Designing an antibody against a sigma factor domain

Our target is the RNA polymerase sigma factor 70 region 4 type 2 domain-containing protein from Paenibacillus larvae.

Here is its sequence: MEEQIRNDILHQAINQLKPKYRQIIIEFYFQEKPYKEIAQRLGLSQQALAQTLFRARKKLLHYFSKKWGRQTP

And here is the starting antibody Fv, with its heavy and light chains each numbered sequentially: VH: EVQLVQSGGGLVQPGRSLRLSCTASGFTSSSSYVSWVRQAPGKGLEWVGFIRNKANGYTTEYAASVKGRFTISRDDSKSIAYLQMNSLKTEDTAVYYCTRLTDFGSYWGQGTLVTVSS VL: DVVMTQSPLSLPVTPGEPASISCRSSQSLVRRIFSLRYDWYLQKPGQSPQLLIYLAVVRFSGVPDRFSGSGSGTDFTLKISRVEAEDVGVYYCMQGFEEPPWTFGPGTKVDIK

Backbone model:
């Protein structure tokens, strides 16, 4: 029950991301693609992808925390 | 050149207090978190706690094993952080490292030995 | 709670040969996303830990290019293309940053055979 609610809020927060950030999050965490594969598709170095993913995750944490309320990470 | 220089430590009896200090030079950033990590003799690394940066309200978090006994503070004007250790136990015996994490790196102090023994 | 495992725990090496160390986390999906940092550290004998790789794949300043990181999902790997005598020590993976606690793997001791 609590895990289901947390997952629902996570998906809502993902849907608030810009499409590029959302796609990278989905590819790396849900589809489990390695950095190298995603970087090649986007024409980025792995370093640039890692930094982009870091920014996407920070934005996602912001959205998730607002929706979650009392249990902000 | 970034350096974290630690001071404090020593031998103390159970139930006593110590305060460790960690001073940064060559790099001063209020955006870093300051974390304390300890290593018991012959063991691995164990996170103790951290204090968040100014943008995140200087809030603190602690490992369950030290919560209520240890307090982390920082003074960004002096680039210094503190670990106040109260009610020390023998299982707190370790080398204590301060570390500052930034978005794209981390820096570690030289370590300070704390020995808690009768 | 997050559990980080490493394989192998002991790695005897011959200088000039490659080495590989694996790290795996037991994190929930939410925790994996919000830890923000996945680091590799080397602790040489008698020294404090030093950062080698952050964000799973990015070499820290001054780290030789024989060190590389890779990863997907919950699995992360550190590779040394040609081990040198100065590379001996204990290697730790770590996850954390915003989401406490920070969790270290148990360490992999790399030593010359």
């Amino acid at each position: 029950m609590e895990e289901q609610i947390r997952n629902d809020i996570l998906h809502q927060a993902i849907n608030q991301l810009k499409p590029k950030y959302r796609q990278i999050i989905i590819e790396f965490y849900f589809q489990e693609k390695p950095y190298k594969e995603i970087a090649q598709r986007l024409g980025l170095s792995q370093q640039a992808l890692a930094q982009t993913l870091f920014r996407a995750r920070k934005k996602l944490l912001h959205y998730f925390s607002k929706k979650w309320g009392r249990q902000t990470p | 050149e970034v350096q974290l220089v630690q001071s404090g430590g020593g031998l103390v009896q159970p139930g006593r207090s110590l305060r460790l200090s960690c001073t940064a030079s060559g790099f001063t950033s209020s955006s870093s978190y300051v974390s304390w990590v300890r290593q018991a003799p012959g063991k691995g690394l164990e996170w103790v706690g951290f204090i968040r940066n100014k943008a995140n309200g200087y809030t603190t978090e602690y490992a369950a094993s030290v919560k209520g006994r240890f307090t982390i503070s920082r003074d960004d004007s002096k680039s210094i952080a503190y670990l106040q250790m109260n009610s020390l136990k023998t299982e707190d015996t370790a080398v204590y490292y301060c570390t500052r994490l930034t978005d794209f790196g981390s820096y570690w102090g030289q370590g300070t030995l704390v020995t808690v023994s009768s | 709670d997050v559990v980080m495992t490493q394989s192998p725990l002991s790695l005897p090496v011959t200088p000039g040969e490659p080495a590989s160390i694996s790290c795996r986390s037991s994190q929930s999906l939410v925790r994996r996303i919000f830890s923000l940092r996945y680091d590799w550290y080397l602790q040489k004998p008698g020294q404090s830990p030093q950062l080698l790789i952050y964000l799973a794949v990015v070499r820290f300043s001054g780290v030789p290019d024989r060190f590389s990181g890779s990863g997907s999902g919950t699995d992360f790997t550190l590779k040394i293309s040609r081990v040198e005598a100065e590379d001996v020590g204990v290697y730790y993976c770590m996850q954390g940053f915003e989401e406490p606690p920070w969790t270290f793997g148990p360490g992999t001791k790399v030593d010359i055979k």

All the structures and binding effects we discuss are computed predictions, not measurements.

We begin with light Leu36Phe + light Val58Ile, and binding is expected to decrease relative to the start. In CDR-L1, light Leu36 lies against target Phe54, Arg57 and Lys58. Phenylalanine also reaches target Leu61, but light residues 36 and 33 both lose their backbone hydrogen bonds to target Arg57. In CDR-L2, light Ile58 adds target Ala50 and Gln51. The extra contact apparently cannot repay the lost bonds, so the start remains our working design.

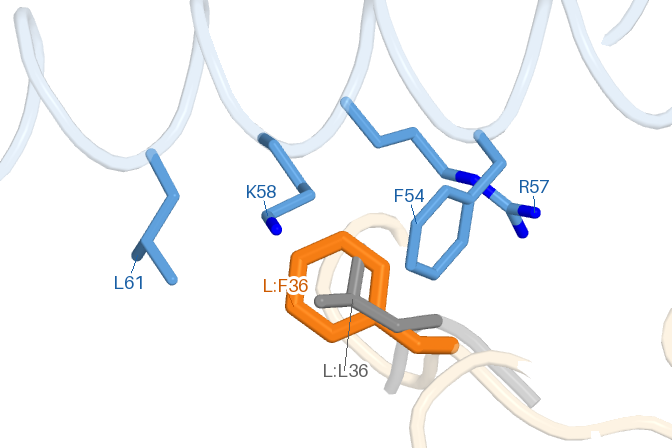
Light Leu36Phe, old side chain gray and new orange, with target Phe54, Arg57, Lys58 and Leu61 in blue. The close-ups each come from a single predicted structure, whose polar contacts are dashed; the text counts only contacts that most of the models share.

Next comes light Val30Ile + light Glu99Gln, and the predicted effect is favorable. Light residue 30 stays against target Arg6 with a larger side chain. In CDR-L3, light Gln99 grazes target Leu61, where glutamate had no lasting contact, while light Arg32 eases away from target Tyr29. Either added nonpolar surface or the removed charge could be helping. This becomes the working design.

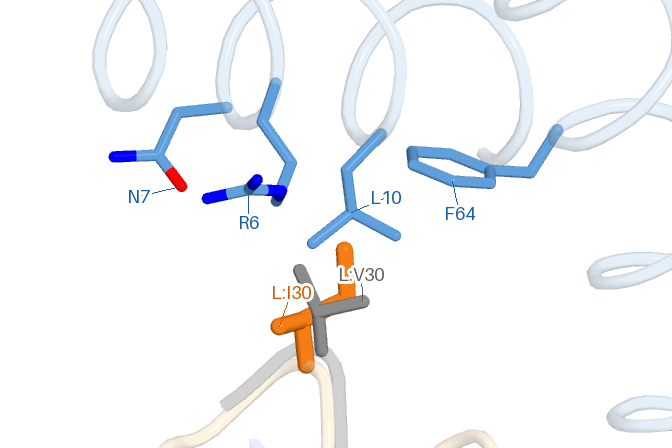
Light Val30Ile with target Arg6, Asn7, Leu10 and Phe64.

If the binder undergoes heavy Asp103Met + light Phe34Tyr, the complex is predicted to form far less readily. Heavy Asp103, in CDR-H3, makes a salt bridge with target Lys58, and light Phe34 nestles among target Leu10, Leu60, Leu61 and Phe64. Methionine cannot make that bridge, and tyrosine brings a hydroxyl to a greasy patch. Either might matter, but the variant cannot be placed reliably, and we keep neither mutation.

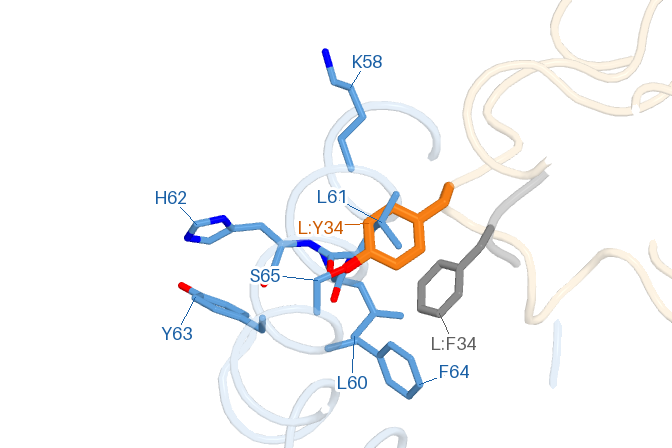
Light Phe34Tyr, laid onto the earlier design's pose, with target Lys58, Leu60, Leu61 and Phe64.

For light Leu36Ala + light Glu98Asp, the modelled strength of binding shrinks. Alanine gives up target Phe54 and Lys58, and the backbone bonds from light residues 33 and 36 to target Arg57 disappear again. Heavy Phe104 also leaves target Phe54. Light residue 98 trades contact with target Leu61 for a salt bridge to target Arg57, seemingly too little compensation. The working design stands.

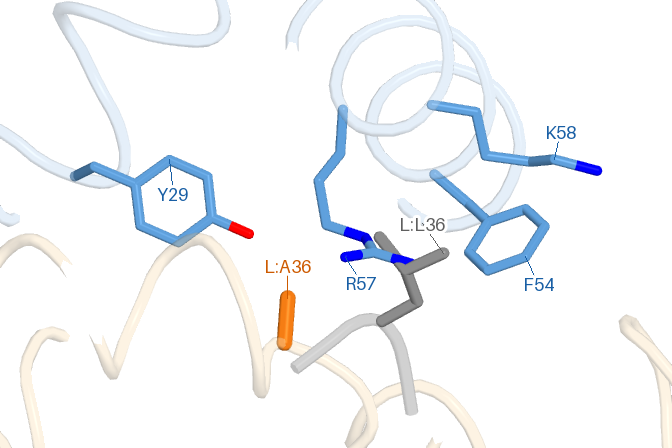
Light Leu36Ala with target Tyr29, Phe54, Arg57 and Lys58.

It seems that light Leu36Pro + light Tyr38Phe, placed in the working design, is highly unfavorable to predicted binding. Light residue 36 loses all steady contact, light residue 38 no longer brushes target Arg57, and light Ile30 leaves target Arg6, although heavy Asp103 gains packing against target Lys58. Proline restricts the backbone and lacks an amide hydrogen, so it may reshape CDR-L1. We drop the pair.

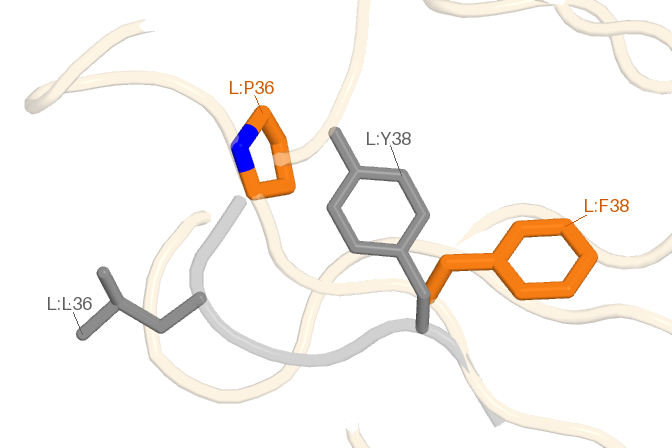
Light Leu36Pro + light Tyr38Phe, with the old binder laid onto the new pose and no target residue close enough to draw.

Once we make heavy Phe104Ile + light Phe34Trp, binding is expected to fall far below that of the working design. Heavy Phe104 normally rests on target Gln51 and Phe54. Isoleucine removes that ring, while tryptophan may be too bulky for the hydrophobic patch around target Leu60. Without a dependable model of the complex these remain guesses, and both mutations are set aside.

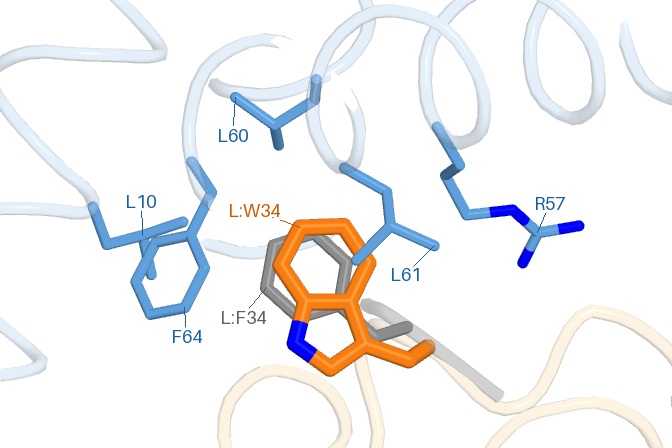
Light Phe34Trp with target Leu10, Leu60, Leu61 and Phe64.

Now take heavy Asp103Ser + light Phe34Ile: the computed effect is strongly unfavorable. Serine has no charge to offer target Lys58. Isoleucine stays hydrophobic, but its branched shape may not substitute for a flat ring against target Leu61 and Phe64. No trustworthy arrangement emerges to separate these ideas, and the working design is unchanged.

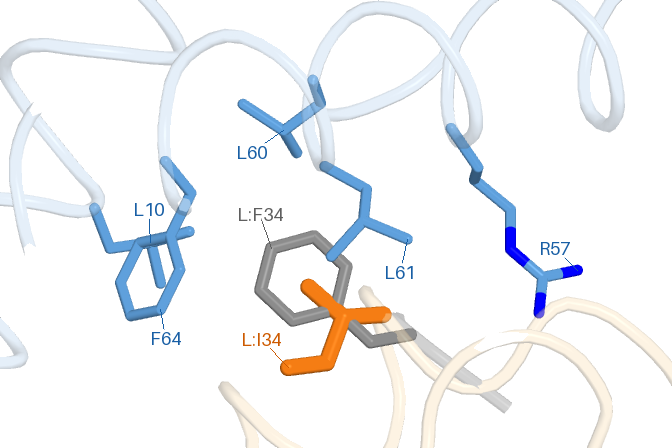
Light Phe34Ile with target Leu10, Leu60, Leu61 and Phe64.

If we introduce light Phe34His + light Tyr38His, the complex is predicted to form much less readily. Histidine keeps a ring at both sites, but a smaller, more polar one. That plausibly suits the target's leucines poorly, and it may disturb the faint contact of light residue 38 with target Arg57. The variant's position on the target is uncertain, and we leave it behind.

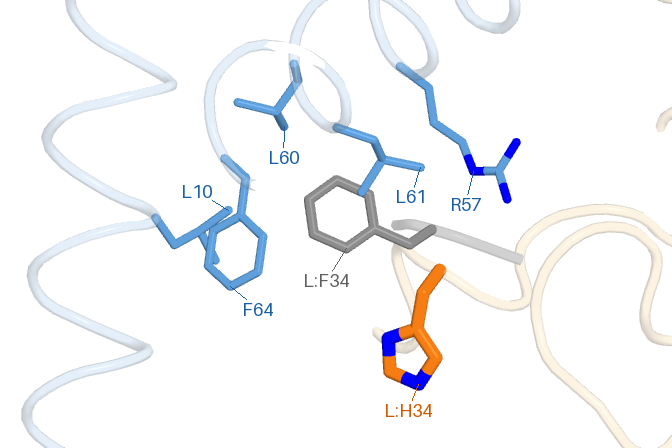
Light Phe34His with target Leu10, Arg57, Leu60, Leu61 and Phe64.

For light Phe34Leu + light Arg37Gln, predicted binding strength drops sharply. Light Arg37 only skims target Arg57, whereas light Phe34 is surrounded by hydrophobic partners, so suspicion falls on the lost ring. Still, the arginine might support the loop, and we have no reliable new contacts to inspect. Neither mutation is kept.

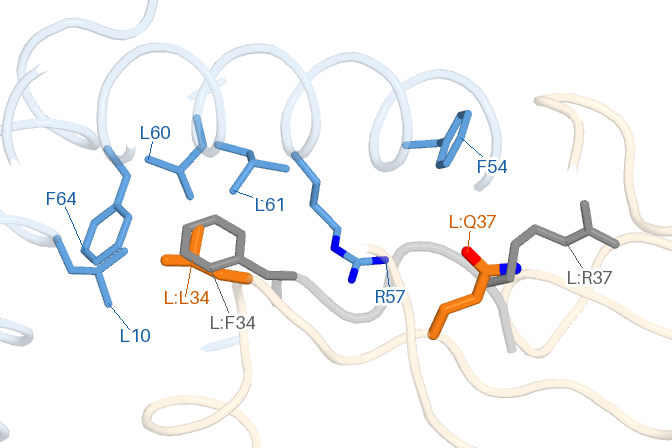
Light Phe34Leu + light Arg37Gln with target Leu10, Phe54, Arg57, Leu60, Leu61 and Phe64.

With heavy Thr102Asp + light Glu98Tyr, the predicted effect is favorable. Heavy residue 102 has no lasting target contact before or after. Light Glu98 lay against target Leu61, and the tyrosine only brushes that residue and target Lys58. Light Phe76 gains contact with target Phe28, but heavy Phe104 leaves target Gln51 and Phe54, and light Phe97 also leaves the latter. The contacts do not explain the gain. Both mutations join the working design.

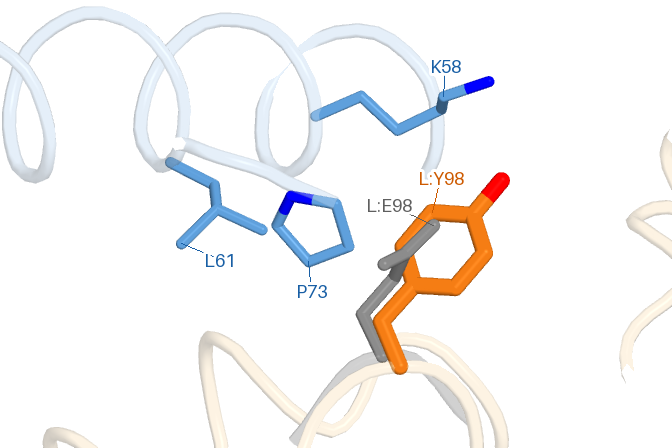
Light Glu98Tyr with target Lys58, Leu61 and Pro73.

Placed in this working design, light Arg32Phe + light Phe34Leu seems very unfavorable to modelled binding. Light Arg32 has only glancing contact with target Tyr29 and Arg57, while the other mutation again takes the ring out of the hydrophobic patch. An aromatic residue nearby apparently cannot stand in for it, though the complex is too uncertain to show why. We discard both.

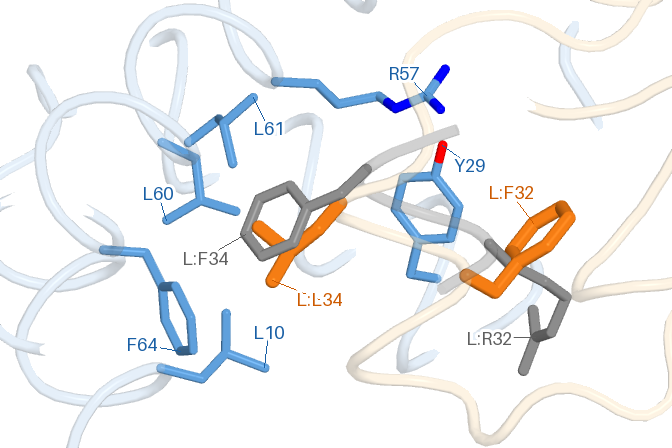
Light Arg32Phe + light Phe34Leu with target Leu10, Tyr29, Arg57, Leu60, Leu61 and Phe64.

Once we consider heavy Tyr33Pro + light Leu36Ile, binding is expected to decrease greatly. In CDR-H1, heavy residue 33 loses its slight touch on target Pro73. Light Ile36 retains target Phe54 and Arg57, backbone bond included, but loses target Lys58, and light Ile33 loses its own bond to target Arg57. Branching near the backbone may shift CDR-L1, or proline may distort CDR-H1. The working design stays as it is.

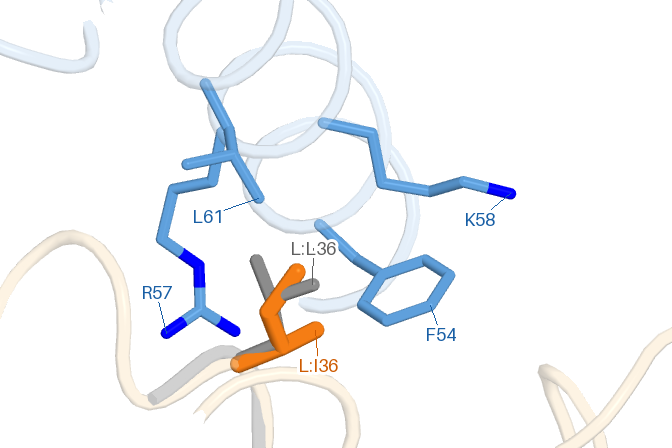
Light Leu36Ile with target Phe54, Arg57, Lys58 and Leu61.

We turn to light Ala56Glu + light Trp102Tyr, whose computed effect is favorable. In CDR-L2, light Ala56 already sits against target Tyr35, and glutamate keeps that contact while adding a hydrogen bond. Heavy Phe104 regains target Phe54, and light Phe76 leaves target Phe28. The new bond is an attractive explanation, although light residue 102, with no stable target contact in either form, could act indirectly. We carry both forward.

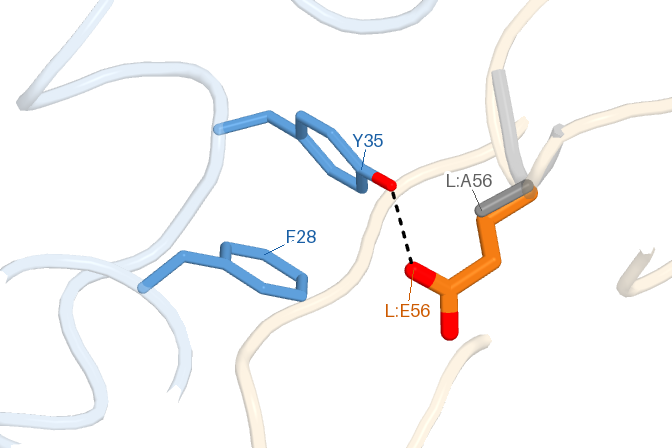
Light Ala56Glu with target Phe28 and Tyr35.

If the binder takes on heavy Arg52Asn + light Ser35Ala, the complex is predicted to form less readily. Heavy Arg52, in CDR-H2, reaches target Gln71, and the shorter asparagine does not. Light Ala35 gains a backbone hydrogen bond to target Arg57, where serine had no regular contact, but light Ile33 slips off target Leu10. The lost packing may outweigh the bond, and we pass over this pair.

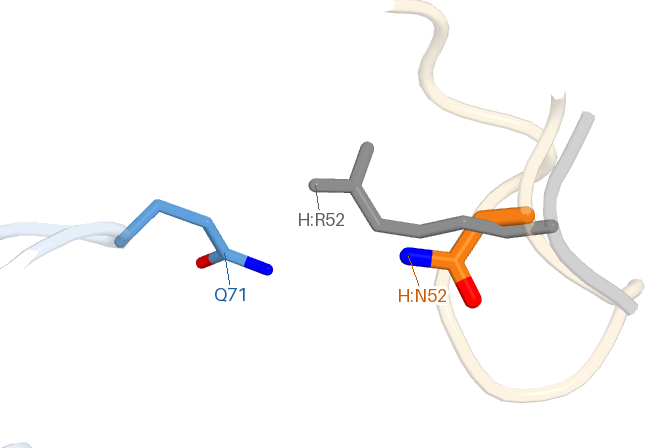
Heavy Arg52Asn with target Gln71.

For light Ile30Leu + light Gln99Asp, the expected strength of binding shrinks. Light residue 30, which by now touches target Arg6 and Leu10, keeps the latter but exchanges the arginine for target Phe64. Light residue 99 loses faint contacts with target Leu61, Gln71, Thr72 and Pro73. This fits a preference for neutral glutamine over either acid, though the leucine could equally be responsible. Neither is adopted.

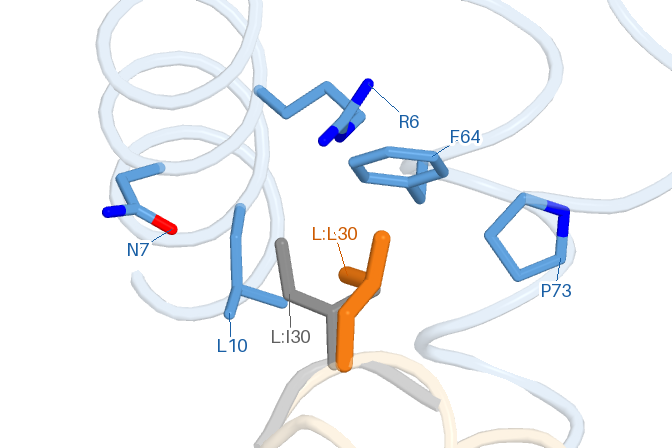
Light Ile30Leu with target Arg6, Asn7, Leu10, Phe64 and Pro73.

Our best design therefore carries heavy Thr102Asp + light Val30Ile + light Ala56Glu + light Glu98Tyr + light Glu99Gln + light Trp102Tyr. It is predicted to bind far better than the start, with a confidently modelled interface.

Here is its sequence: VH: EVQLVQSGGGLVQPGRSLRLSCTASGFTSSSSYVSWVRQAPGKGLEWVGFIRNKANGYTTEYAASVKGRFTISRDDSKSIAYLQMNSLKTEDTAVYYCTRLDDFGSYWGQGTLVTVSS VL: DVVMTQSPLSLPVTPGEPASISCRSSQSLIRRIFSLRYDWYLQKPGQSPQLLIYLEVVRFSGVPDRFSGSGSGTDFTLKISRVEAEDVGVYYCMQGFYQPPYTFGPGTKVDIK

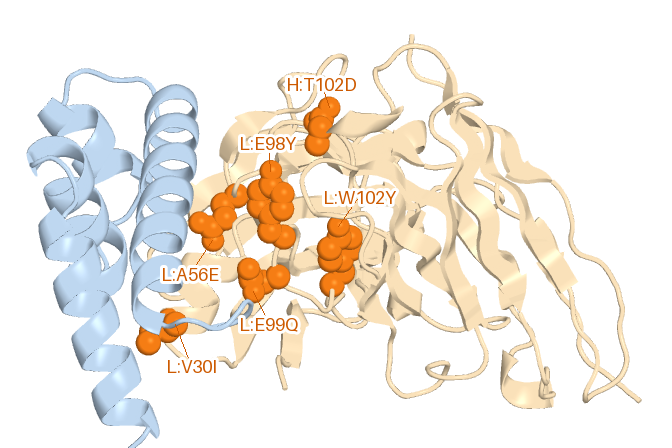
The whole final complex, target pale blue and binder pale orange, with side chains that differ from the start as orange spheres.

So what does this target want? The predictions favor an intact CDR-L1 core: light Phe34 among target Leu10, Leu60, Leu61 and Phe64, light Leu36 against target Phe54 and Arg57, and backbone hydrogen bonds from light Ile33 and light Leu36 to that arginine. Around this core, the best model keeps heavy Asp103 paired with target Lys58, heavy Phe104 and light Leu55 against target Gln51 and Phe54, and the long heavy Arg52 reaching target Gln71.

The predicted gains come outside that core, in designs with isoleucine at light 30, a hydrogen-bonding glutamate at light 56 facing target Tyr35, and uncharged tyrosine and glutamine at light 98 and 99. Because mutations always come in pairs, none earns sole credit or blame. Even so, the predictions argue against replacing light Phe34, whether with another ring or an aliphatic chain, against changing the size or shape of light Leu36, and against gaining extra contact at the cost of the backbone bonds to target Arg57.